A phenylalanine on a helix is the landmark of this site on a bacterial diguanylate cyclase, and a 71-residue minibinder gathers several side chains around it. All structures and binding effects here are computed predictions, not experimental measurements.

Target: MFALGVLWGSISRVMVVGGAMDIELQKLSYDDLAFEADRARRYEAHLSILMVDIDGLGLINERLGKDAGDYVLGEVANVLRSNTRKIDCFGSWEGKDFILVSVDHNVFGSIAMAEKLKRVIARHKFEWEGRPCKVTCSIGVARGMPQNDTQISQLVATAKYAVARAISAGGNRVEYVD

Starting binder: MKYEKYSSGIKYAAKLFKKYLKENVGIDNPDLDDLGEAVERAFEAAENDDSFDTEEAMKKMMEKQYLEIRQ

This is the structural model for those sequences.
């Protein structure tokens, strides 16, 4: 890795070609979550998961083509990365979701971050082939103190459930499951 | 009501803030729209200021915002 992380605070809008672009958008795994969960336990803190889903991405692909969907994915990734902290663990998660993992003592902080991310995406000027494109996201927030891999999986499932609630409520929305 | 349109995250934060107002400020029945707005303003203030890293600091900011809204 030539860059030490400073120049990689945002995601390039380059077309994905084979596996080369996987390096720029980090895929998080359960091992990454386990590492962060262990860190949370050492600080006697919570593990917070924000799961981010782009509203209507399938419809964008259907109506405007896959290149438009890939543009939206890349642009959202850039905006999210630019608006998260270096100490947070950000990357892609299964399918077309993004995940942000934090260790914190402050439930207001996690919810405030989710509301910020929703707002900055909704206000960002997406443009495809010279035309404005409105993009929003749905964000699910889950917090816990998982003690093992099963509880980590349950916390992820809770975050995914919260996203589903946000989608069902019309998208462009944060849902928190306590 | 504007409050009913807030996300569950804002409503959850407002519920915790309402409890704080009752227990620390003596306000038992605050206007729900004012609660939601105070929470929103506090979250926006925290975006640019790391000094709000604790729940107590955030509740105090919400209180400040709430009192400003009531004026």
């Amino acid at each position: 890795m030539f860059a030490l992380g400073v120049l990689w605070g945002s995601i390039s809008r380059v077309m994905v070609v084979g596996g080369a672009m996987d390096i720029e958008l980090q895929k998080l795994s359960y091992d990454d979550l386990a590492f962060e969960a262990d860190r949370a336990r050492r600080y006697e803190a919570h593990l917070s998961i924000l799961m981010v889903d782009i509203d209507g991405l399938g419809l964008i692909n259907e109506r405007l083509g896959k290149d438009a969907g890939d543009y939206v994915l890349g642009e959202v990734a850039n905006v999210l990365r630019s608006n998260t902290r270096k100490i947070d663990c950000f990357g892609s998660w299964e399918g077309k979701d993004f995940i942000l993992v934090s260790v914190d003592h402050n439930v207001f902080g996690s919810i405030a971050m989710a509301e910020k991310l929703k707002r900055v995406i909704a206000r960002h000027k997406f443009e495809w082939e010279g035309r404005p494109c409105k993009v929003t996201c749905s964000i699910g927030v889950a917090r816990g103190m998982p003690q093992n891999d099963t509880q980590i999986s349950q916390l992820v499932a809770t975050a995914k459930y919260a996203v589903a609630r946000a989608i069902s409520a019309g998208g462009n929305r944060v849902e928190y499951v306590d | 009501m504007k409050y009913e349109k807030y996300s569950s995250g804002i409503k959850y934060a407002a519920k915790l803030f309402k409890k704080y107002l009752k227990e620390n400020v003596g306000i038992d029945n605050p206007d729900l729209d004012d609660l939601g707005e105070a929470v929103e303003r506090a979250f926006e203030a925290a975006e640019n200021d790391d000094s709000f890293d604790t729940e107590e600091a955030m509740k105090k900011m919400m209180e400040k915002q709430y009192l400003e809204i009531r004026q």

That phenylalanine is F108. Residues numbered above 100 belong to the target, and the others named here belong to the binder. Each mutant is compared with its parent, the best design so far.

## T54H

The binder's loop residue T54 only grazes the target's N106. Does T54H damage binding?

Prediction: It doesn't; binding is stable. Histidine also just brushes N106, which suggests that the position contributes little. The parent stays.

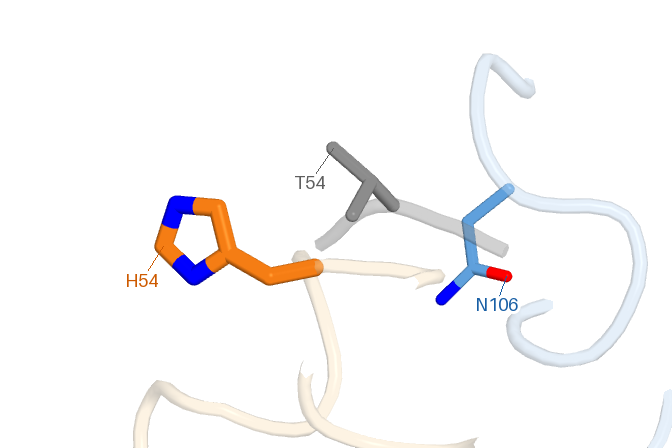
T54H beside N106, with the old side chain in gray, the new one in orange and the target residue in blue. Here and below, any dashes link polar atoms that lie close in one sampled model; the description keeps to bonds found in a majority of the models.

## G9A

G9, in helix 1, makes only faint contact with the target's I111, V174 and Y176. Is G9A favourable or unfavourable for binding?

Prediction: Favourable. Alanine settles against I111, V174 and E175. S8 gains a backbone hydrogen bond to E175, while S7 loses its bond to E115. The added methyl probably fills a small gap and may steady the helix. G9A is carried forward.

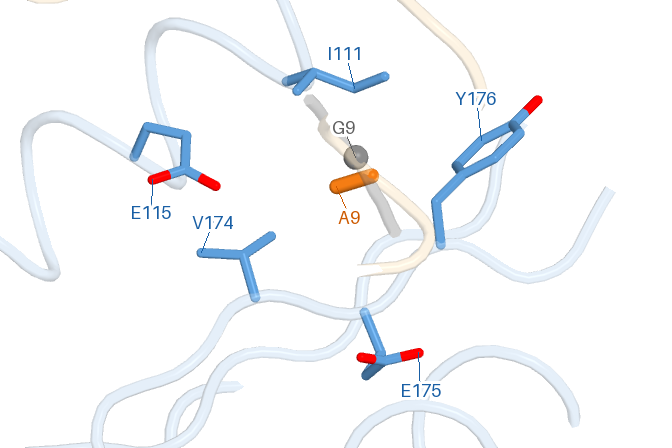
G9A among target residues I111, V174, E175 and Y176.

## E47D

E47, in helix 2, forms salt bridges with R119 and R123, and meets K116 through packing and a backbone hydrogen bond. Is E47D likely to harm binding?

Prediction: No, it is likely beneficial. Aspartate keeps the K116 and R119 contacts but loses R123. Elsewhere, Y12 shifts from V107 to I111, and L16 and E55 reach V107. The shorter acid may let the binder seat better while still complementing this basic patch. E47D joins the parent.

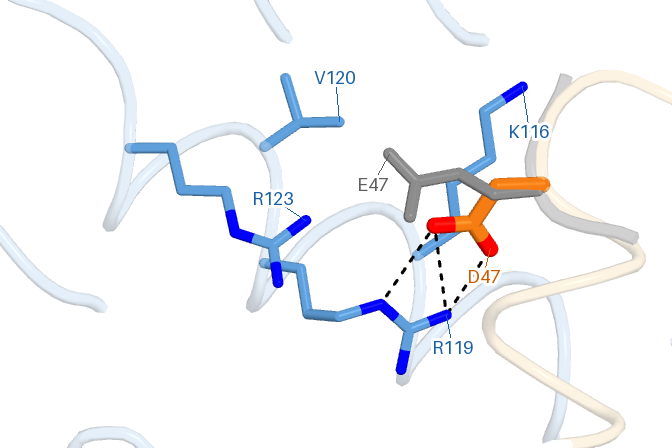
E47D with target residues K116, R119 and R123.

## F43M, E55D and M58Q

F43 in helix 2 lies across F108, I111, A112 and E115. In helix 3, E55 touches V107 and F108, and M58 touches F108. I need a binder at least as good as the parent. Does the mutant with F43M, E55D and M58Q clear that bar?

Prediction: No, it falls far short. M43 loses F108, and D55 and L16 lose V107, although Q58 adds a hydrogen bond to the G109 backbone. Thinner nonpolar cover around F108 is a plausible cause, but no single substitution can be blamed.

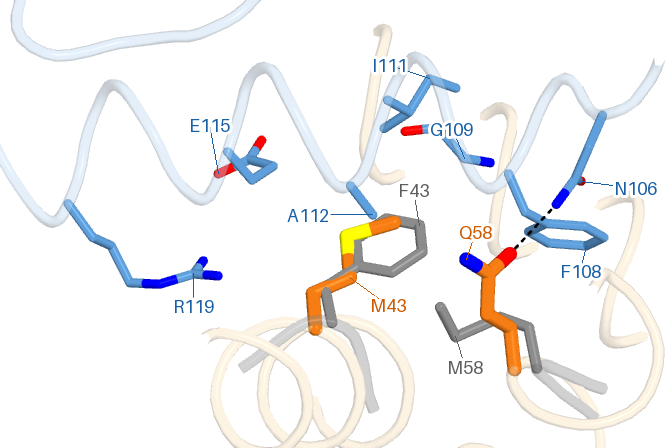
F43M and M58Q around target residues F108, G109, I111 and A112.

## F52Y

F52 sits in a loop, scarcely reaching N106. Tighter or looser binding after F52Y?

Prediction: Neither, really. Tyrosine is just as peripheral, so its hydroxyl probably finds little to do. D47 loses its backbone hydrogen bond to K116 at no evident cost. The parent is unchanged.

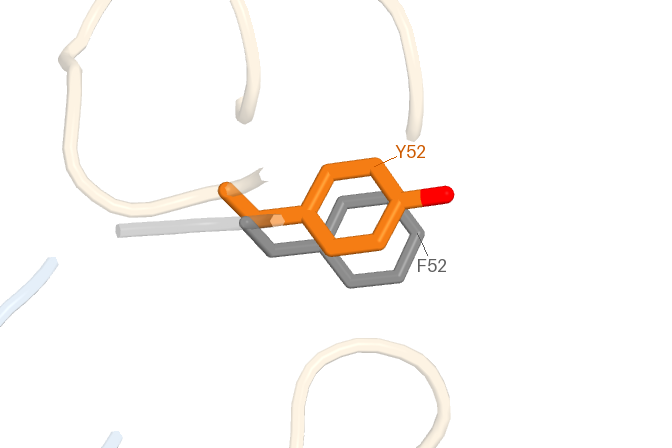
F52Y, with no target residue near enough to be drawn.

## S7Y

S7, just before helix 1, rests on R173 and hydrogen bonds to the V174 backbone. Can you tell me, please, whether binding gets worse or better with S7Y?

Prediction: Far worse, most likely. The mutant cannot be placed reliably on the target, so its contacts are unknown. A bulky ring probably cannot fit where serine tucks against the target's strand.

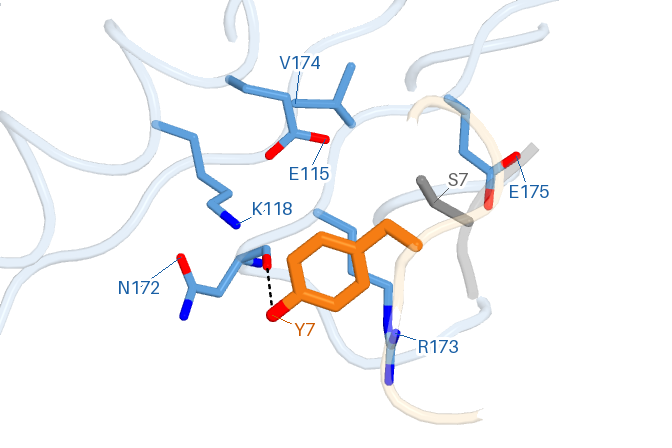
S7Y near target residues E115, K118, R173 and V174.

## F43L, T54S and M58A

F43 spans the target helix from F108 to E115, T54 skims N106, and M58 leans on F108. Do F43L, T54S and M58A together damage binding?

Prediction: They don't; binding holds steady. L43 keeps I111 and A112 but gives up F108 and E115, A58 still touches F108, and S54 remains marginal. Gains elsewhere, including a backbone hydrogen bond from F52 to N106, may offset the losses. Contact between position 43 and F108 thus appears dispensable in this combination. The parent is retained.

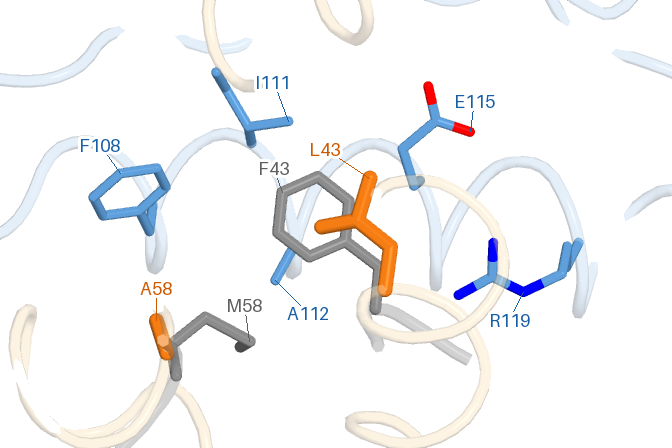
F43L and M58A facing target residues F108, I111, A112 and E115.

## S8A, L16F and T54M

In helix 1, S8 hydrogen bonds to E175 and the Y176 backbone, and L16 lies against V107 and F108. T54 hardly meets N106. Is combining S8A, L16F and T54M favourable or unfavourable?

Prediction: Strongly unfavourable. No dependable bound arrangement emerges. Alanine lacks serine's hydrogen-bonding hydroxyl, and F16 may crowd F108, but the effects cannot be separated.

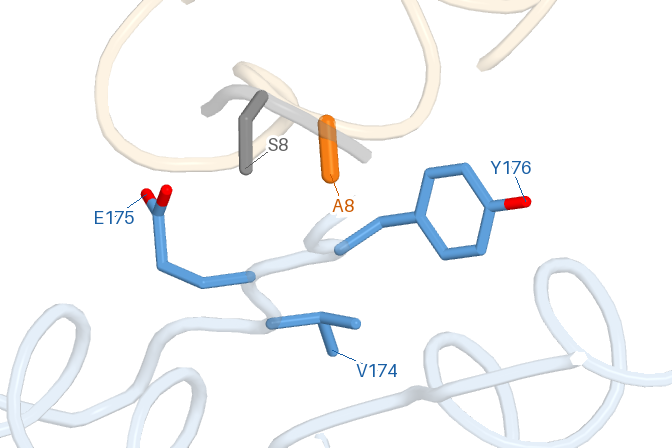
S8A, overlaid on the parent's pose, with target residues V174, E175 and Y176.

## E55A

E55 presses against V107 and F108 from helix 3. Is E55A likely to be harmful to binding?

Prediction: No, likely neutral. Alanine loses V107, keeps F108 and adds a backbone hydrogen bond to N106. The negative charge seems unnecessary beside these nonpolar residues. The parent keeps E55.

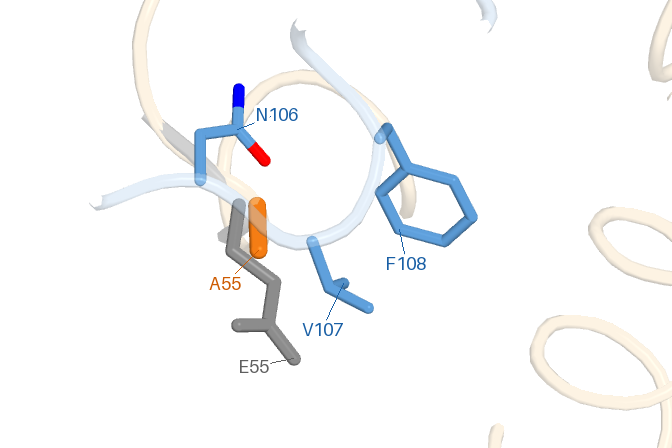
E55A beside target residues N106, V107 and F108.

## S7E, S8F and Y12V

S7 and S8 hydrogen bond along the target's V174–Y176 strand, while Y12 in helix 1 contacts I111 and Y176. Is the mutant with S7E, S8F and Y12V at least as good as the parent?

Prediction: No, it misses by a wide margin. Its position on the target is uncertain. Replacing both serines with larger residues probably disrupts bonding to the strand, and valine offers less packing surface than tyrosine. Any of these could contribute.

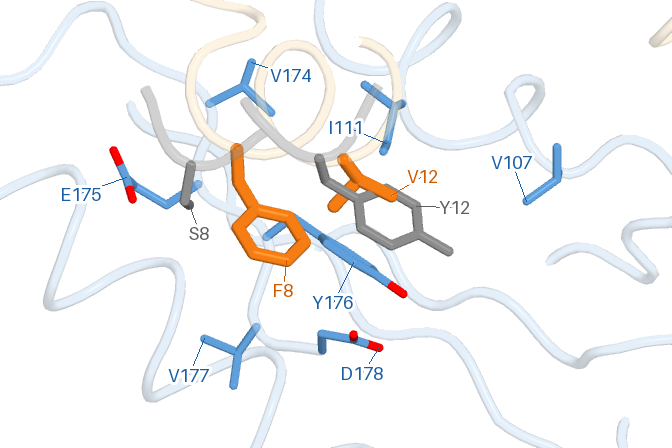
S8F and Y12V, overlaid on the parent's pose, near target residues V107, I111, E175 and Y176.

## S8K

The parent's S8 bonds to both E175 and the backbone of Y176. Tighter or looser binding after S8K alone?

Prediction: Much looser. Lysine makes a backbone hydrogen bond to E175, but serine's bonds are gone, and the new positive charge lies close to the target's R165. Lost bonding and repulsion probably both count: a nearby acid does not guarantee a good home for lysine.

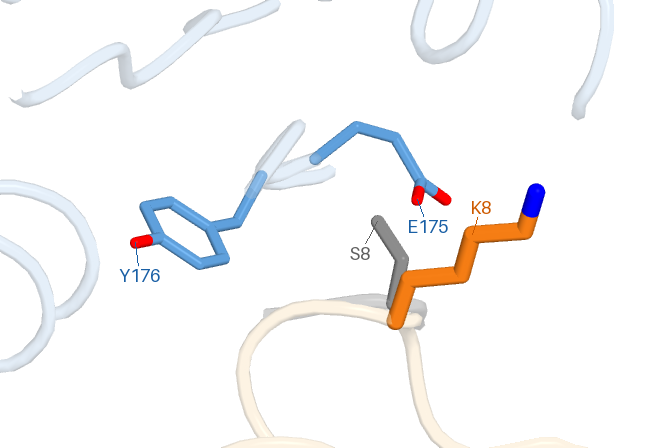
S8K with target residues E175 and Y176.

## D47S, F52P and D53T

D47 contacts K116 and forms a salt bridge with R119. In the following loop, F52 grazes N106 and D53 makes a backbone hydrogen bond to it. Can you tell me whether binding gets worse or better with D47S, F52P and D53T?

Prediction: Worse, most likely. S47 trades the salt bridge for a hydrogen bond and loses the backbone bond to K116. P52 has no lasting target contact, while T53 preserves the bond to N106. The missing charge may be responsible, though proline could also distort the loop.

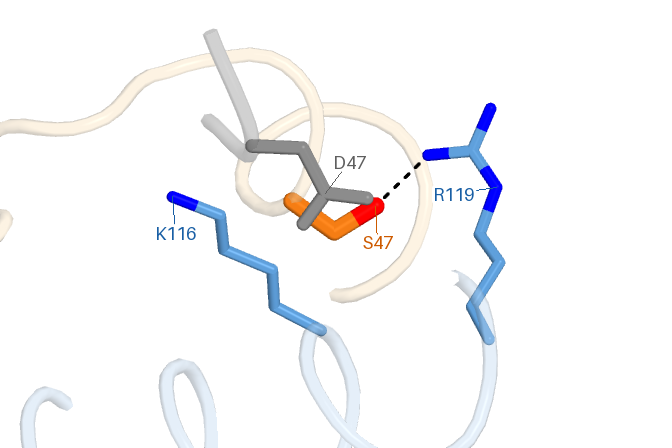
D47S facing target residues K116 and R119.

## A9L, Y12F and K59I

In the parent, A9 touches V174, Y12 meets I111 and Y176, and K59 in helix 3 lies along F108. Do A9L, Y12F and K59I damage binding?

Prediction: They do; binding suffers badly. Yet L9 reaches I111, E115, V174 and Y176, F12 adds V107, and I59 retains F108. These contacts do not explain the drop. Leucine may be too large for a gap that suits alanine, but it is not tested alone.

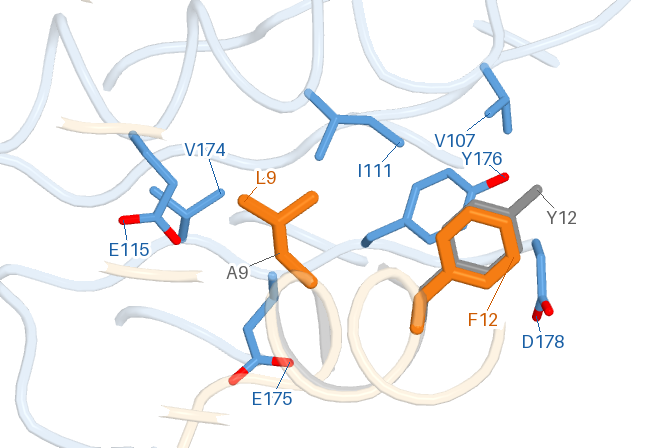
A9L and Y12F among target residues V107, I111, E115, V174 and Y176.

## Y6K

Y6, in the loop before helix 1, has only glancing contact with R173. Is Y6K favourable or unfavourable?

Prediction: Neither; it looks neutral. Lysine likewise skims R173, and Y12 picks up D178. The side chain at position 6 probably stays too far out for its charge to matter. The substitution is not kept.

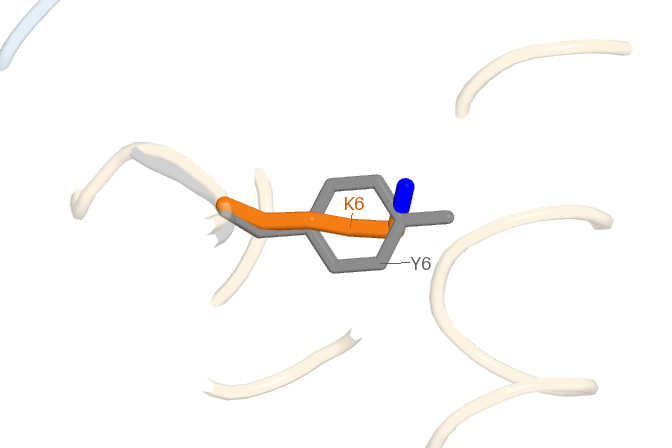
Y6K, with no target residue close enough to show.

## Y12F, K59Y and M62F

Y12 rests against I111 and Y176, while K59 and M62 in helix 3 both contact F108. Are Y12F, K59Y and M62F together likely to harm binding?

Prediction: No, they are likely beneficial. F12 adds V107, and Y59 and F62 both sit against F108. A9 regains I111, while E55 leaves F108, touches N106 and hydrogen bonds to the V107 backbone. Aromatic packing around F108 may help, although the credit belongs to the set. Y12F also appears in the much poorer mutant with A9L and K59I, so it is unlikely to explain that loss alone. All three substitutions are kept.

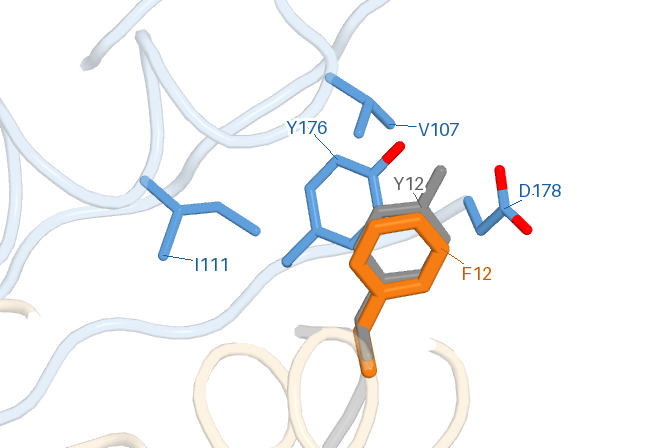
Y12F with target residues V107, I111, Y176 and D178.

## What does this target want from a binder?

The best design overall carries G9A, Y12F, E47D, K59Y and M62F, and is predicted to bind far better than the starting binder.

Final binder: MKYEKYSSAIKFAAKLFKKYLKENVGIDNPDLDDLGEAVERAFEAADNDDSFDTEEAMYKMFEKQYLEIRQ

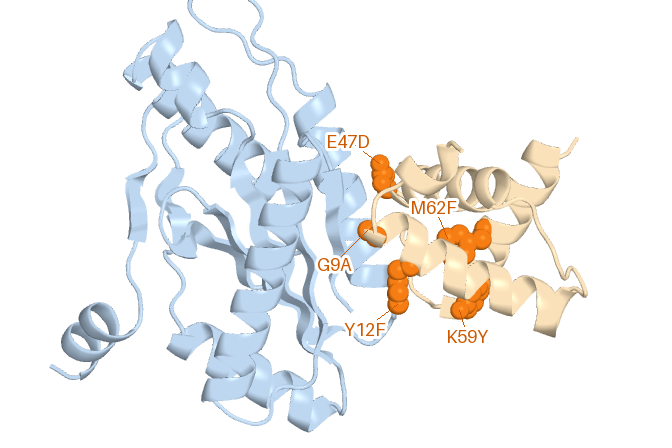
The final complex, with the target in pale blue, the binder in pale orange and the side chains that differ from the start as orange spheres.

Along the target's R173–Y176 strand, the predictions favour small residues: hydrogen-bonding serines at binder positions 7 and 8, and alanine over glycine at 9. Over V107, F108 and I111, they favour largely nonpolar packing from positions 12, 13, 16, 43, 58, 59 and 62, with F12, Y59 and F62 doing well as a group. Facing K116 and R119, they favour a short acid at 47. Positions 6, 52, 54 and 55 tolerate the single substitutions tried.

The predictions argue against a bulky ring at 7 and lysine at 8. With less certainty, because the substitutions come in groups, they also discourage leucine at 9, removing the charge at 47, and making the surroundings of F108 more polar.